The target is a bacterial mitomycin resistance protein: MRKHQRYIQGVVVRLTDIPNVGKRVARDLEIIGIKDPEMLKGKDPLDLYERVCTETRVKQDACLLDVFMAVVDYVNGAPARPWWYYTPERKRSYQLLDET

The starting binder is a nanobody: EVQLVESGGGLVQPGGSLRLSCAASGFTISSYAMAWFRQAPGKEREGVSGIVIIGGITYYADSVKGRFTISSDNAKNTVYLQMNSLRPEDTAVYYCARSIDDGGYFSGGDDDYYWGKGTLVTVSS

Backbone model:
Amino acid sequence: MRKHQRYIQGVVVRLTDIPNVGKRVARDLEIIGIKDPEMLKGKDPLDLYERVCTETRVKQDACLLDVFMAVVDYVNGAPARPWWYYTPERKRSYQLLDET
Amino acid sequence: EVQLVESGGGLVQPGGSLRLSCAASGFTISSYAMAWFRQAPGKEREGVSGIVIIGGITYYADSVKGRFTISSDNAKNTVYLQMNSLRPEDTAVYYCARSIDDGGYFSGGDDDYYWGKGTLVTVSS
């Protein structure tokens, strides 16, 4: 199976095989104890975001929450979508995170 | 050095069309996810369209779907955005972007991209 097939067919073995997850986001997930894609099923994107903020002691960019919304949707069976597809929903649902 | 140079912006009437180009240097576009973002005055930068070039997989924001088409010419190392049926709300500076990470579809956050300088698109009567 070609590399790009893994992006579109949902063949996900490593964290970086998940759409929207590069090396930086994978590192953030590892910091909060998420080591493989199976561990993301049923997780709450806001909880993942807040845990990263807590463990790094940094208020992360709100776009990281967009990424976690995309990632959790994907592992729960939704089509792959770029993280920025979720920004409008994040702003509606989590308005306090836009205040820095 | 990674460089992204956008061109093709300008003034156009509502209902008109423009084609934006993003000439890339310092890397091969087929190895990365490429995207167009836009920023209107007083607003946050927003994603418009994306492409994973090897697979020809494309994405669009709901607000532009059916009107905009992203494509690439790998021989020219260039990504395009064909913008049709333009509306005043499409007025913005359009930026070409490449993810910093080579392992993901798209990375999160503005700091996860290399950005071009932008090209201004104005849609006005």

The site includes the target's basic N-terminal stretch (Arg2 to Ile8), the segment from Pro19 to Val25, and a ring-rich patch of Pro82, Trp83 and Trp84. Numbering runs sequentially along each chain, not by an antibody scheme. All structures and binding effects here are predicted by computation rather than measured. Each trial makes substitutions in the template, the best binder so far.

What does Y105D do in CDR3, where the tyrosine rests against target Tyr7, Pro19 and Ala80?

It is computed to be favorable and enters the template. Asp105 forms a salt bridge with target Lys3 and hydrogen-bonds to the Asn20 backbone, suggesting that a carboxylate suits this basic corner.

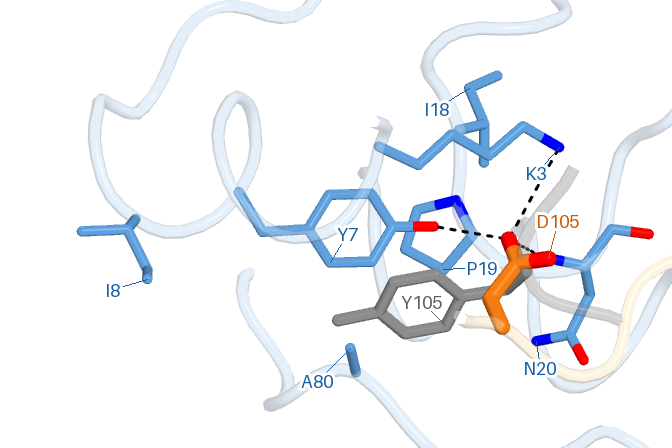
Y105D is shown near target Lys3, Tyr7 and Asn20, with the old side chain gray, the new one orange and target residues blue. These views use one predicted model apiece and draw its polar contacts as dashes; a bond that most other predictions lack is treated as absent in the text.

What happens with Y59I, at a CDR2 tyrosine lying on target Pro82 and Trp84?

Predicted affinity decreases, so Tyr59 stays. Ile59 reaches Pro82 but not Trp84, and a branched chain may fit this surface less well than a flat ring.

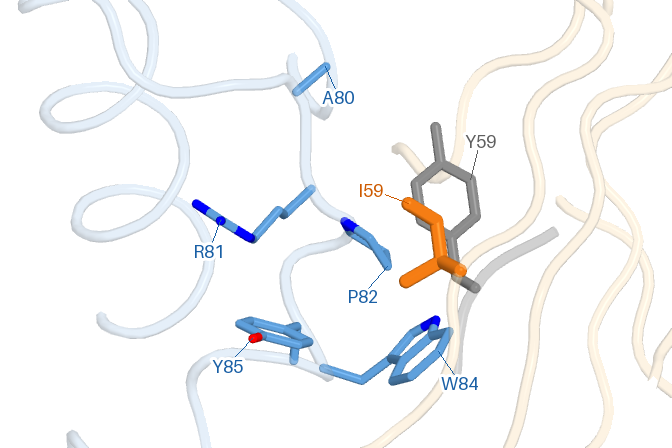
Y59I is shown beside target Pro82 and Trp84.

What if Y59I is paired with Y113L, replacing a CDR3 tyrosine that packs and hydrogen-bonds with target Trp83?

The pair is predicted to bind worse and is dropped. Ile59 now touches target Pro82, Trp84 and Tyr85, but Leu113 has no lasting contact. Losing its hold on Trp83 plausibly contributes.

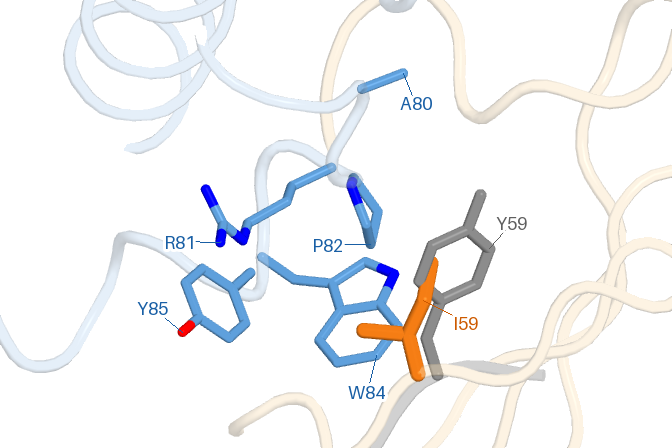
Y59I is shown with target Pro82, Trp84 and Tyr85.

How do S31D, D105S and G109N fare, given that CDR1 Ser31 has no stable contact, Asp105 pairs with target Lys3, and CDR3 Gly109 grazes target Arg24, Cys63 and Trp83?

They are predicted to be highly deleterious and are discarded. No reliable binding arrangement emerges, so the contacts cannot explain the result, although serine cannot supply the salt bridge to Lys3.

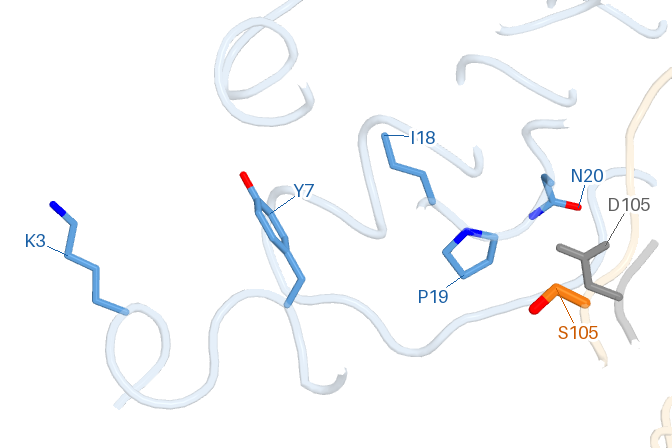
D105S is shown near target Lys3 and Asn20.

What about Y59V, D111K and D112N, where Tyr59 covers target Pro82 and Trp84 while, in CDR3, Asp111 lies near the like-charged target Asp61 and Asp112 pairs with target Arg24?

The combination is computed to be unfavorable, and the template stands. Val59 keeps both neighbors and Lys111 gains a salt bridge to Asp61, but Asn112 only brushes Arg24. The new charge pair may not repay the loss of the old one and of the aromatic ring.

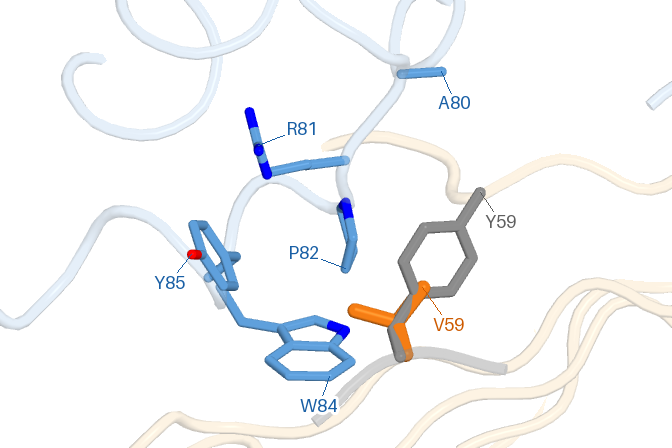
Y59V is shown beside target Pro82 and Trp84.

What follows from S107K and G108P in CDR3, where Ser107 touches target Asn20 and the Gly108 backbone hydrogen-bonds to target Trp83?

Predicted affinity decreases sharply, and neither is kept. The complex cannot be modelled with confidence. Proline may distort the loop, and lysine may be repelled by the basic surface.

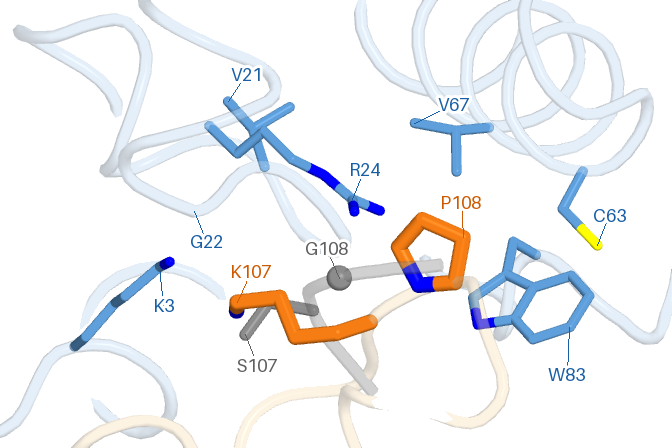
S107K and G108P are shown among target Lys3, Arg24 and Trp83.

How does CDR3 respond to G103Q, G104S and D110M, where the glycines skim target Arg2 to His4, and Asp110 lies on target Trp83 near target Asp61?

This design is predicted to bind better and becomes the template. Gln103 packs and hydrogen-bonds with target Lys3, Ser104 has no steady partner, and Met110 stays on Trp83 without the charge repulsion. Both the added contact and the removed charge could help, but the trial does not separate them.

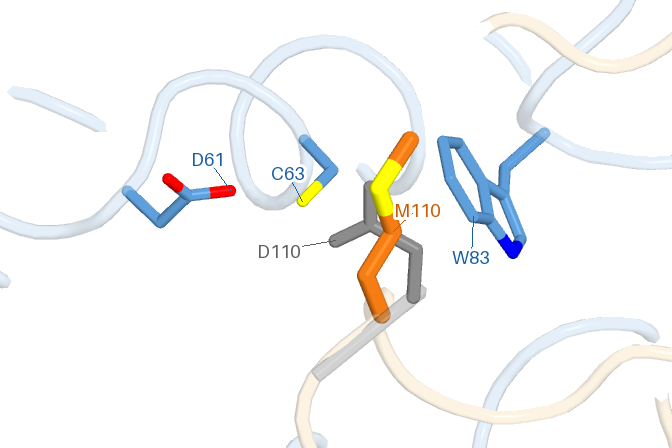
D110M is shown with target Asp61, Cys63 and Trp83.

What if S31D, at the unengaged serine, accompanies D105Y, which replaces the partner of target Lys3 and Asn20?

The change is predicted to be damaging and is not retained. Asp31 gains a salt bridge to target Arg2, while Tyr105 returns to target Pro19 and Ala80 and gives up the aspartate's polar bonds. This agrees with the preference for aspartate in the first trial.

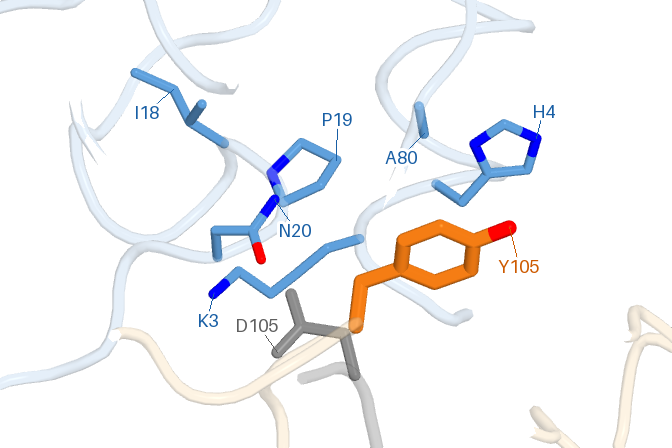
D105Y is shown near target Lys3, Pro19 and Ala80.

What comes of F106Y, S107F and D111T, when Phe106 sits on target Pro82 and bonds through its backbone to Trp83, Ser107 hydrogen-bonds to target Lys3, and Asp111 grazes target Arg24?

They are computed to be strongly unfavorable, leaving the template unchanged. Thr111 hydrogen-bonds to Arg24, but Tyr106 leaves Pro82 and Phe107 finds no stable contact. The extra bulk probably unseats the loop.

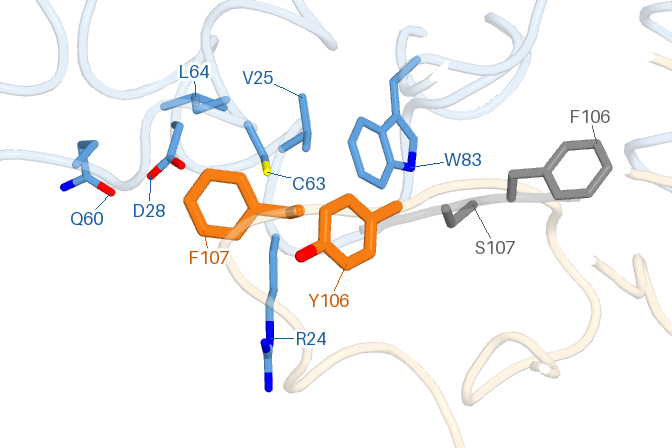
S107F and F106Y are shown near target Arg24, Val25 and Trp83, with the old binder overlaid on the new pose.

What does Y59K do, where the tyrosine ring rests on target Pro82 and Trp84?

The design is predicted to bind far worse, and tyrosine remains. There is no dependable model of its contacts, but a positive charge likely suits neither these nonpolar rings nor nearby target Arg81.

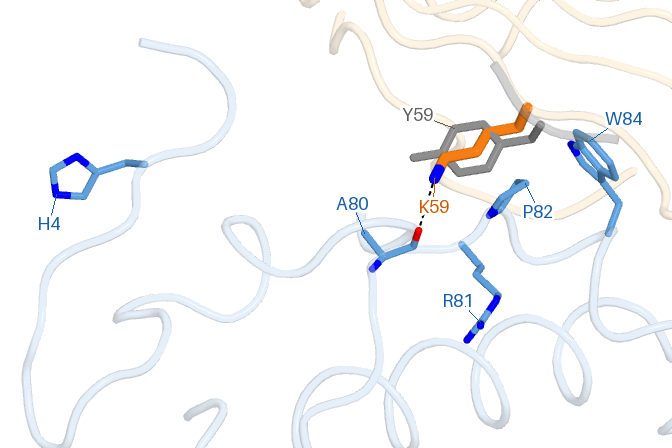
Y59K is shown with target Arg81, Pro82 and Trp84.

How about S31W, at the free CDR1 serine, with G50V, at a CDR2 glycine just within reach of target Trp84?

The pair is predicted to be about neutral and is not adopted. Trp31 only grazes target His4. Val50 packs against Trp84, but binder Tyr59 loses that contact and Asp105 loses its polar bonds, so gains and losses may cancel.

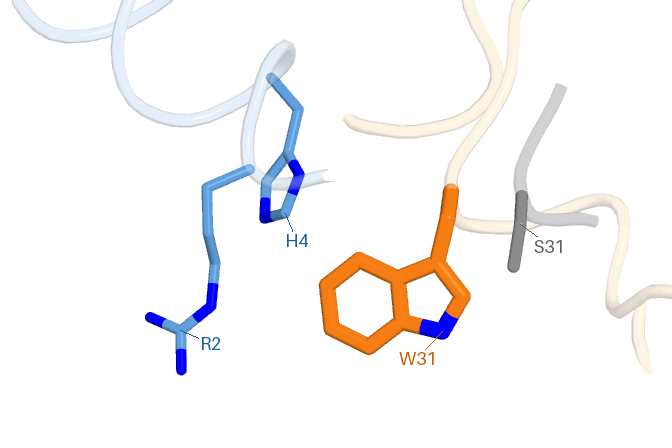
S31W is shown near target Arg2 and His4.

What is the effect of G108Y, at the CDR3 glycine whose backbone hydrogen-bonds to target Trp83?

The substitution is predicted to be strongly deleterious, so Gly108 stays. Tyr108 lies against target Arg24, Val25, Cys63, Leu64, Val67 and Trp83, but its backbone bond is gone. Binder Ser107 trades its bond with target Lys3 for a backbone bond to Trp83, and binder Met110 comes off Trp83. The loop probably has to rearrange around the large ring, at a cost that the new packing does not repay.

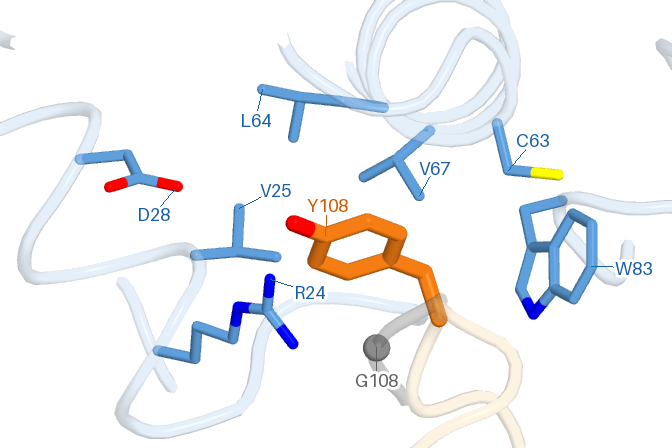
G108Y is shown among target Arg24, Val25, Cys63, Leu64, Val67 and Trp83.

What happens with A33F in CDR1 and I57Y in CDR2, where neither original residue steadily touches the target?

Predicted affinity increases greatly, and both join the template. Phe33 lies on target Pro82 and Trp84, while Tyr57 reaches target Ile8. Binder Tyr59 gives up Trp84, and CDR3 gains contacts with the target's N-terminus. The rings probably fill unused space, though neither is tested alone.

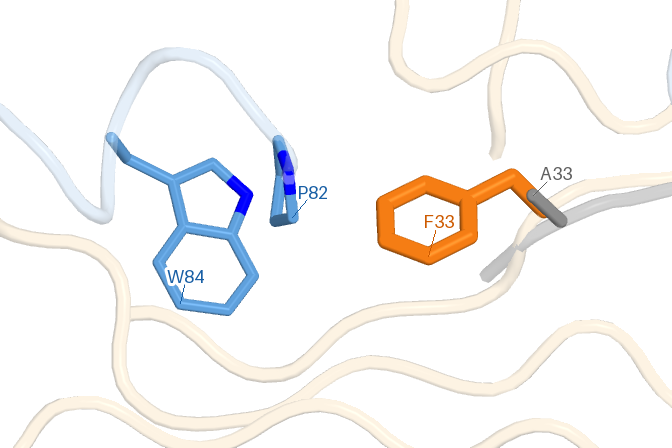
A33F is shown beside target Pro82 and Trp84.

What do F106T and G109M do, now that Phe106 nestles among target Tyr7, Pro19, Asn20 and Ala80 to Pro82, and Gly109 skims target Cys63, Val67 and Trp83?

They are predicted to be severely damaging and are left out. Met109 reaches target Arg24, Asp61 and Leu64, but Thr106 makes only glancing contact, and binder Val52 and Ile54 leave target His4. Emptying the phenylalanine's pocket is a likely cause, though bulk at 109 may contribute.

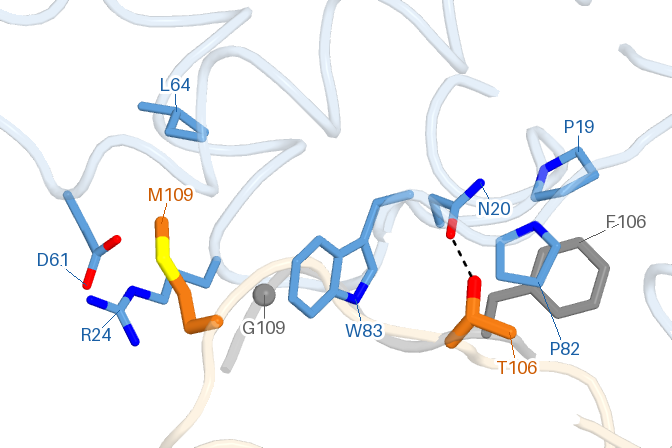
F106T and G109M are shown among target Pro19, Arg24, Leu64 and Pro82.

How do S31L, G109D and D111N fare, where the Ser31 backbone now hydrogen-bonds to target Arg2, Gly109 borders target Trp83, and Asp111 brushes target Arg24?

The set is computed to be very unfavorable, so the template holds. Leu31 adds packing on Arg2, Asp109 pairs with Arg24, and Asn111 has no lasting contact. Meanwhile binder Phe33, Phe37 and Glu44 lose interactions with target Pro82, Trp83 and Lys91, respectively, suggesting that the binder shifts, perhaps to make room for a side chain at 109.

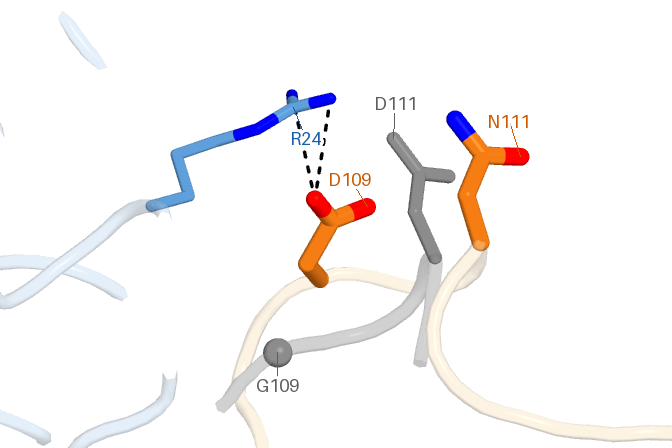
G109D and D111N are shown near target Arg24, with the old binder overlaid on the new pose.

What about F33V, D105E and D112E, where Phe33 covers target Pro82 and Trp84, and the aspartates pair with target Lys3 and Arg24?

Predicted affinity decreases steeply, and none is kept. Glu112 preserves its salt bridge, but Val33 loses contact and Glu105 turns from Lys3 to target His4 and Tyr7. Size at 33 and reach at 105 may both matter.

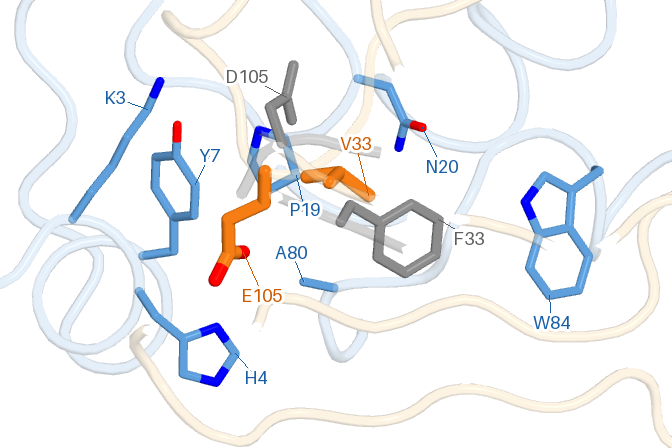
D105E and F33V are shown with target Lys3, His4, Tyr7 and Trp84.

The best design overall carries A33F, I57Y, G103Q, G104S, Y105D and D110M. Its interface is confidently modelled, and it is predicted to bind far better than the starting nanobody.

Its sequence is: EVQLVESGGGLVQPGGSLRLSCAASGFTISSYFMAWFRQAPGKEREGVSGIVIIGGYTYYADSVKGRFTISSDNAKNTVYLQMNSLRPEDTAVYYCARSIDDQSDFSGGMDDYYWGKGTLVTVSS

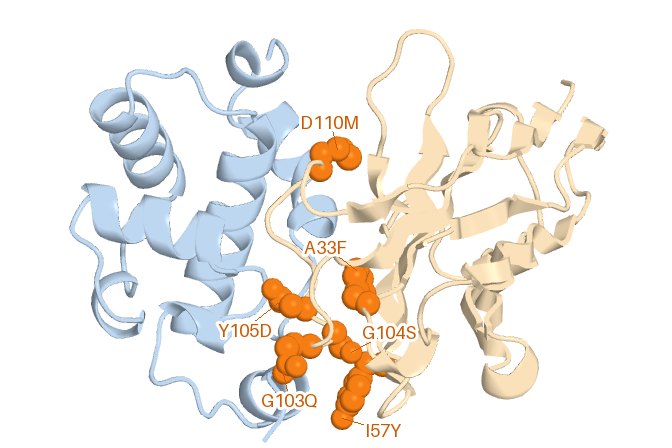
The final complex is shown with the target pale blue, the binder pale orange and the substituted side chains as orange spheres.

The predictions favor a binder that covers target Pro82, Trp83 and Trp84 with aromatic or nonpolar side chains: Phe33, Phe37, Tyr59, Phe106, Met110 and Tyr113. Binder Val52 and Ile54 against target His4, and Tyr57 against target Ile8, extend this packing. The target's basic residues call for polar partners: Gln103 and a short carboxylate at 105 for Lys3, Asp112 for Arg24, and Glu44 for Lys91.

The predictions disfavor a branched or positive side chain at binder position 59 and favor keeping Gly108. On the less direct evidence of combined substitutions, they also favor retaining Phe106, a small residue at 107 and Gly109. A new contact is expected to be of little value if it displaces those already in place.